Q: How can a binder cover a greasy helical patch while satisfying the charges and backbone groups around it? That is the problem posed by this site on an HPt domain-containing protein from Flavobacteriaceae.

The target: MLAILKRELPEEIAIYKEQMRRKDFVIAAQSVHKLKHKISILGLEKSYYIAEEYEDDLKNSNIDLQLSFEDILKLLNQFVIEI

The starting minibinder, 94 residues long: NIADILKKVLKEIEEEIDEDREAFNSKGGGSDRVNVIYLLMGELLGWFYRKEKKIEKDEDLSEEEKDKKFERLERKLISIYKAFLSLLKEALKQ

Backbone model:
Amino acid sequence: MLAILKRELPEEIAIYKEQMRRKDFVIAAQSVHKLKHKISILGLEKSYYIAEEYEDDLKNSNIDLQLSFEDILKLLNQFVIEI
Amino acid sequence: NIADILKKVLKEIEEEIDEDREAFNSKGGGSDRVNVIYLLMGELLGWFYRKEKKIEKDEDLSEEEKDKKFERLERKLISIYKAFLSLLKEALKQ
């Protein structure tokens, strides 16, 4: 489980960031859904609800939580490297 | 022991939050981004606390084995705390 998380997280983050660069927000919401599942596996309940709100916002082209979500991803990536 | 270290780290974070919020307010800014970073760090500290408790309760580990696991856990927490501070500083540049 942890080894799979360590392999997949950097790739899924990169896919998400490219989708956001292209402003493909509905597709980016699908990537946030997958990332949300990884947050849930790690037991990070409050971060999960932020990701869930962001996923729904993206379906309406609302990027108000983009910087917050990307901060979650940066710290999450470091956390996964360490554990 | 790691529980005492985690309590000290949590207290230091709370004090830095209070200081940063006051400086933030004097510049006319506070943001949801800063709140998200603190919430996530609190959840990660919770994860480390639960891991520490599992190690404490593991009857298959000697005290020496527990001490080594606690030391590794502490080094990991320090590394993550440094990443947290970096993100906090970036968020405050807004």

A: The binder lays helices 2 and 3 across target I72, L75 and F79, which are bordered by D71, K74, Q78 and E82. All structures and outcomes here are computed, with no experiment behind them. Each step edits the incumbent, the best binder so far, and is compared with it.

Q: What does K76Y+F84R+L87K do?

A: It is predicted to be very harmful. In helix 3, the original side chains touch target E82, L75 and K74, but the variant has no reliable placement. Putting two positive charges near target L75 and K74 is a plausible cause, though no edit is isolated.

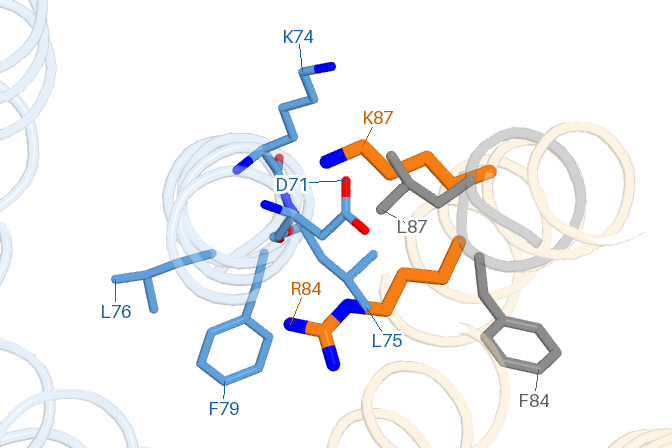
Binder edits F84R and L87K, overlaid on the earlier pose, with old side chains gray, new ones orange and target residues, including K74 and L75, blue. Each close-up shows one of several predicted models, with close polar atoms joined by dashes; some don't hold up in repeat predictions, and the text doesn't count them.

Q: And I37L, in helix 2?

A: The modelled interaction gets stronger, so the edit is kept. Both side chains rest against target D71. Nearby, binder R33 stops packing against D71 but keeps their salt bridge, and no longer sits close to target K74. Less repulsion between positive charges may explain the gain.

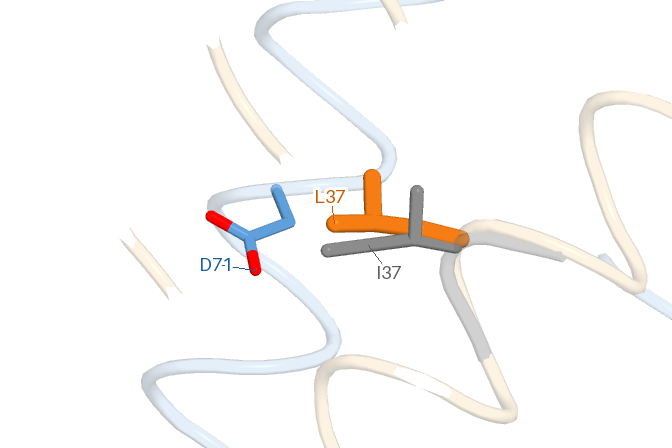
Binder edit I37L beside target D71.

Q: What about L87N?

A: This is predicted to be helpful and joins the incumbent. Leucine touches target K74 and L75; asparagine keeps the K74 contact and hydrogen-bonds to target Q78, which loses its bond to binder S79. A neutral amide seems to suit this polar border.

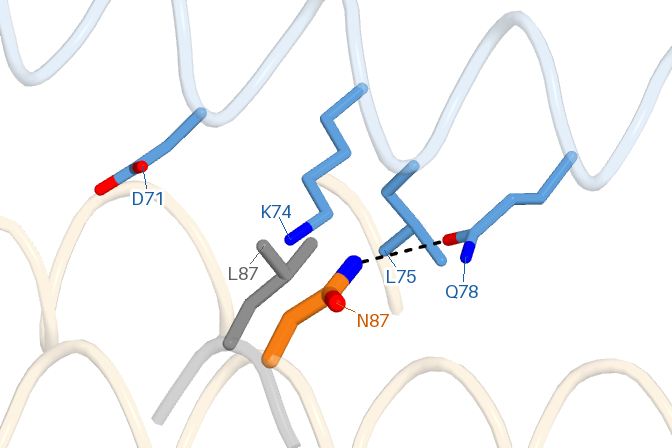
Binder edit L87N with target K74, L75 and Q78.

Q: How does D32Q+L44I+K76A fare?

A: It is predicted to be harmless, but brings no gain and is dropped. Binder Q32 reaches target L65 and bonds to S68, while binder I44 loses target L44 and binder A76 loses target I83. The bond to target Q78 returns from binder N87 to S79. Gains and losses may cancel.

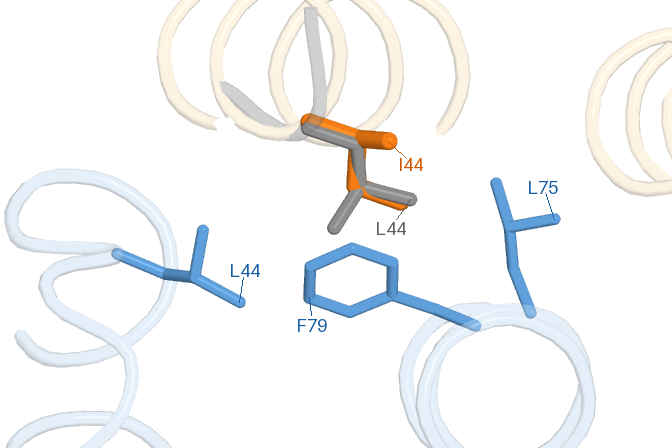
Binder edit L44I among target L44, L75 and F79.

Q: What happens with V36A?

A: The modelled interaction holds steady, and the incumbent stays. Valine in helix 2 touches target I50, S68 and I72, whereas alanine reaches only I72. The extra bulk appears dispensable.

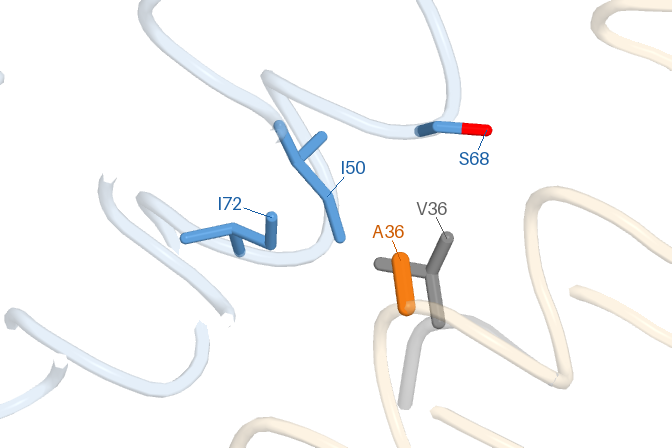
Binder edit V36A facing target I50, S68 and I72.

Q: Does L39I change anything?

A: Very little: it is predicted to be harmless and is not adopted. Either isomer lies against target K46 and I50, suggesting that this spot on helix 2 is indifferent to where the side chain branches.

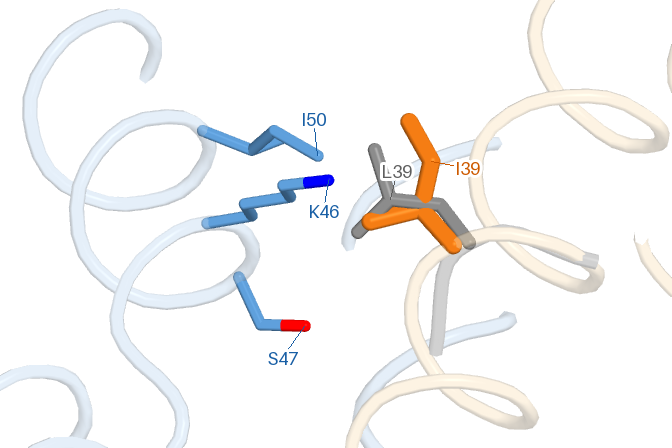
Binder edit L39I near target K46, S47 and I50.

Q: What comes of L40T+E43N+F48L, all in helix 2?

A: The modelled interaction gets much weaker. Binder E43 hydrogen-bonds to the backbone of target E45, K46 and S47 and to the S47 side chain; of those bonds, asparagine keeps only the one to K46. Binder T40 still touches target I72 and L75 and adds a bond to S47, and binder L48 still meets target F79. The lost carboxylate is a likely cause, but the smaller side chains at 40 and 48 may contribute.

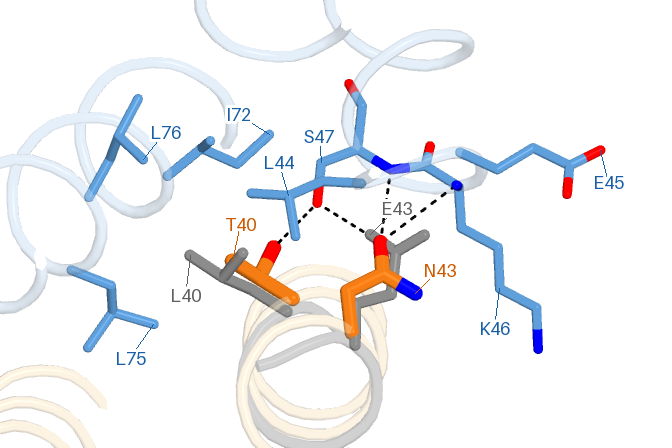
Binder edits E43N and L40T with target E45, K46, S47, I72 and L75.

Q: And S79R, in helix 3?

A: It is predicted to be harmless, leaving the incumbent in place. Serine's hydrogen bond to target E82 becomes a salt bridge. Competition from water and the cost of ordering a long side chain may offset the attraction.

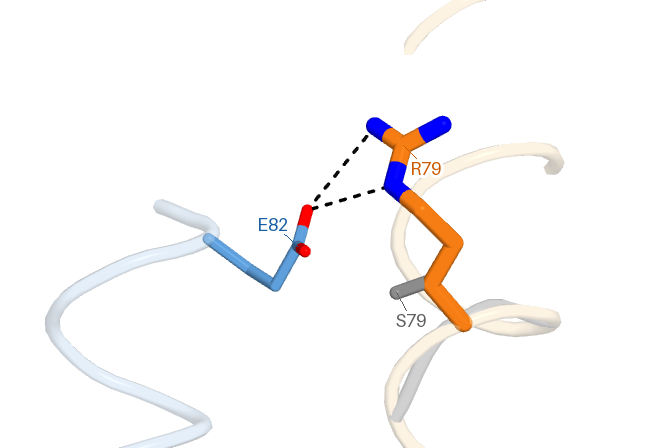
Binder edit S79R beside target E82.

Q: What does R33D do?

A: This step is predicted to be very harmful. Arginine, early in helix 2, lies against target L67 and forms a salt bridge with D71; with aspartate, the binder cannot be placed with confidence. Reversing the charge probably turns attraction into repulsion.

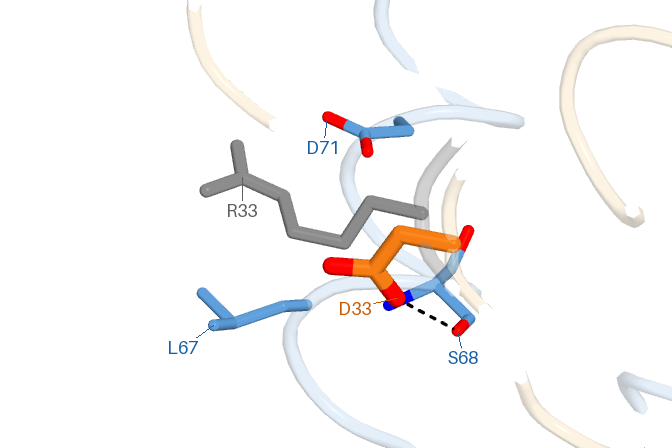
Binder edit R33D near target L67, S68 and D71.

Q: How about L40I+E43D+I80V?

A: The modelled interaction stays about the same, so none is kept. Binder D43 loses the backbone bond to target E45 but retains the bonds to K46 and S47. Binder I40 adds target L76 to its contacts, and binder V80 still touches target F79 and E82. Preserving each side chain's chemical character appears to be enough.

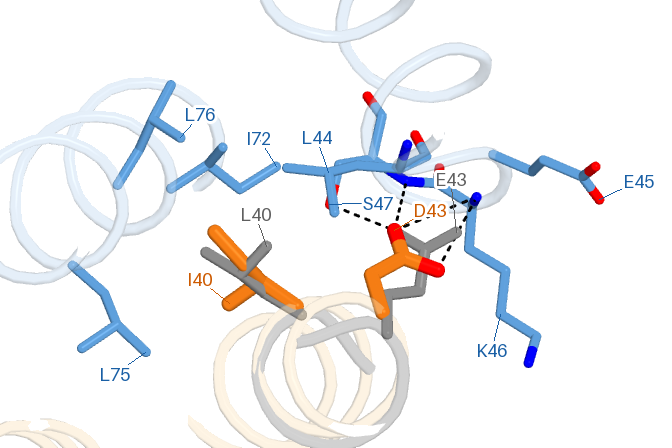
Binder edits E43D and L40I with target K46, S47, I72, L75 and L76.

Q: What is the effect of W47H?

A: The modelled interaction becomes far weaker. Histidine touches target F79 and I83 from helix 2, just as tryptophan does, so those contacts alone do not explain it. A smaller, more polar ring may cover them less well. Binder N87 also loses its bond to target Q78.

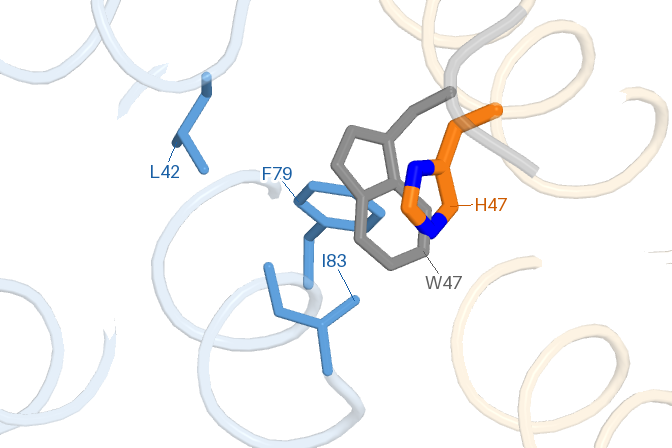
Binder edit W47H with target L42, F79 and I83.

Q: And S31D?

A: It is predicted to be harmless and is not carried forward. Neither side chain at this loop position makes lasting contact with the target, which probably explains why the added charge matters little.

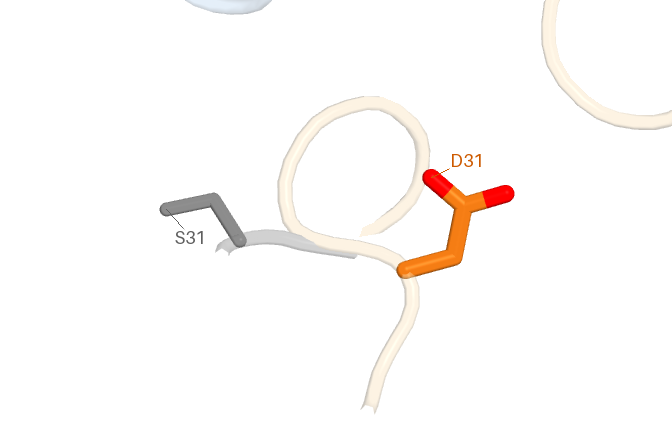
Binder edit S31D, with the old binder overlaid on the new pose and no target residue near enough to draw.

Q: What happens with E43V?

A: It is predicted to be very harmful. Valine's side chain cannot accept the hydrogen bonds that glutamate takes from target E45, K46 and S47, and no dependable binding arrangement emerges. Backbone NH groups at the start of a helix favor a carboxylate, which would also fit the earlier steps containing aspartate and asparagine.

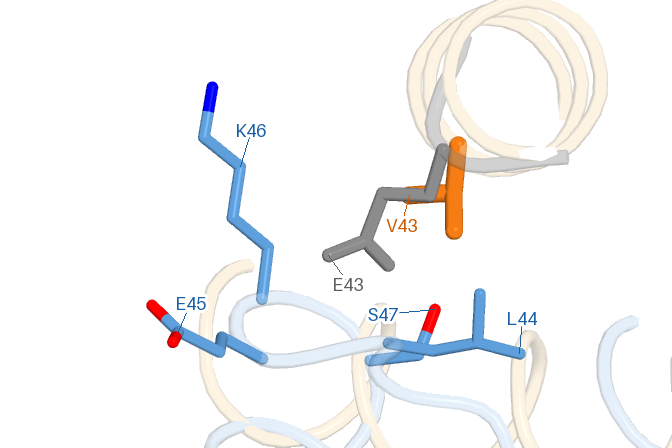
Binder edit E43V, overlaid on the earlier pose, beside target L44, E45, K46 and S47.

Q: How does L40Q+F48I+K76Y turn out?

A: The modelled interaction gets much weaker, and the variant's placement is uncertain. In the incumbent, L40 covers target I72 and L75, F48 meets target F79, and K76 touches target E82 and I83. Burying glutamine's amide in the greasy patch could be costly, but the edits cannot be separated.

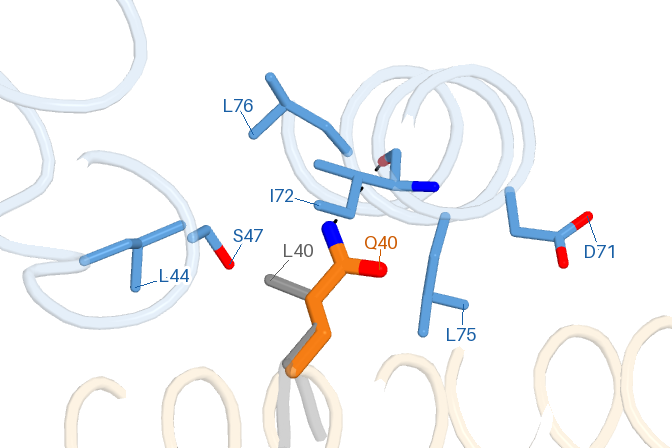
Binder edit L40Q near target I72, L75 and L76.

Q: What about F24N+E43D+K76P?

A: Together they are predicted to be harmless, and the incumbent stands. Binder position 24, in helix 1, has no lasting target contact either way. D43 again holds target K46 and S47, while P76 adds target F79 to its contacts with E82 and I83. Proline often disrupts helices, yet seems tolerated in this combination.

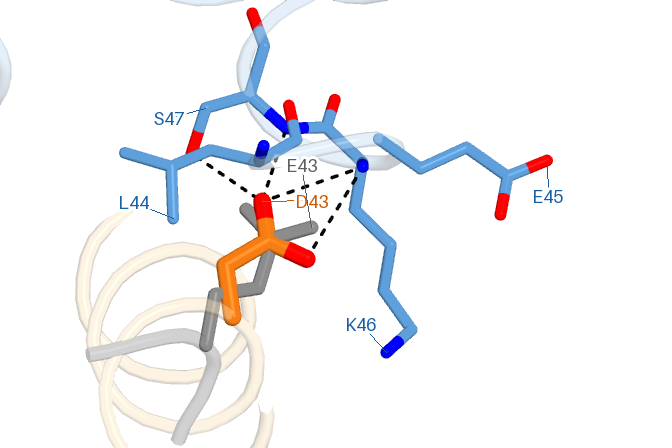
Binder edit E43D beside target L44, E45, K46 and S47.

Q: And V36A+K76A+I80T?

A: The modelled interaction gets stronger, making this the incumbent. Binder A36 keeps only target I72, A76 still touches target E82 and I83, and T80 keeps target F79 but leaves E82. Binder L39 gains target S47, and binder F48 gains target I83. Smaller side chains may let the helices settle closer. V36A alone changes little, and no single edit can take the credit.

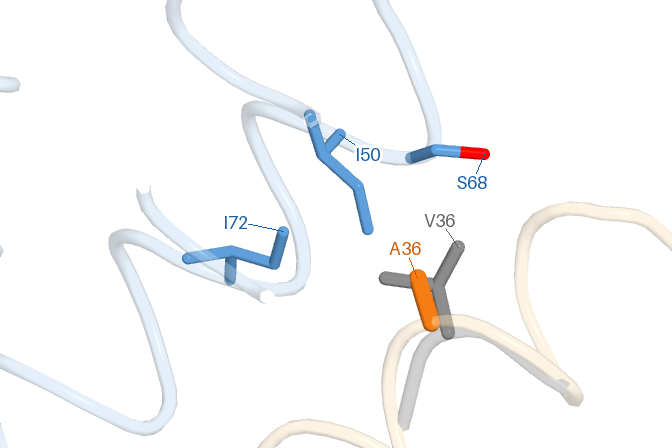
Binder edit V36A with target I50, S68 and I72.

Q: Which design is best overall?

A: The one carrying V36A+I37L+K76A+I80T+L87N. Its interface is confidently predicted, and its modelled interaction is much stronger than the starting design's.

Its sequence: NIADILKKVLKEIEEEIDEDREAFNSKGGGSDRVNALYLLMGELLGWFYRKEKKIEKDEDLSEEEKDKKFERLERALISTYKAFLSNLKEALKQ

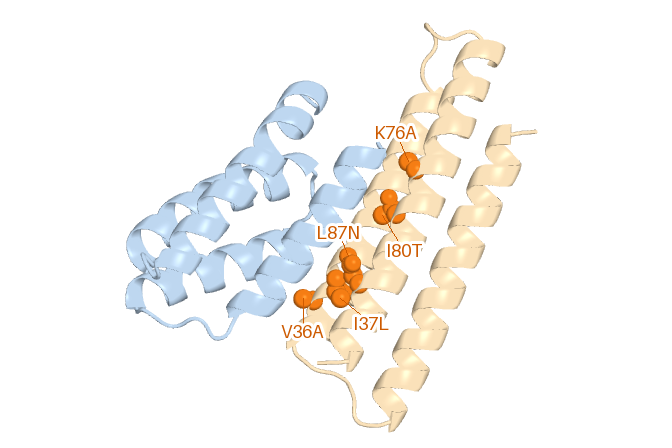
The final complex, with the target pale blue, the binder pale orange and the changed side chains as orange spheres.

Q: What does this target want from a binder?

A: The predictions favor two charged anchors: a carboxylate at binder position 43 for the backbone around target K46 and S47, and arginine at 33 for target D71. They favor hydrophobic side chains at binder 40, 44, 48 and 84 over target I72, L75 and F79, though those positions are only edited in groups, and tryptophan at 47 over target F79 and I83.

Around the edges, they favor binder L37 and N87, with smaller residues at 36, 76 and 80 in combination. They disfavor reversing the charge at 33, removing the carboxylate at 43, placing histidine at 47 and, less certainly, putting polar or charged groups at 40 or 84.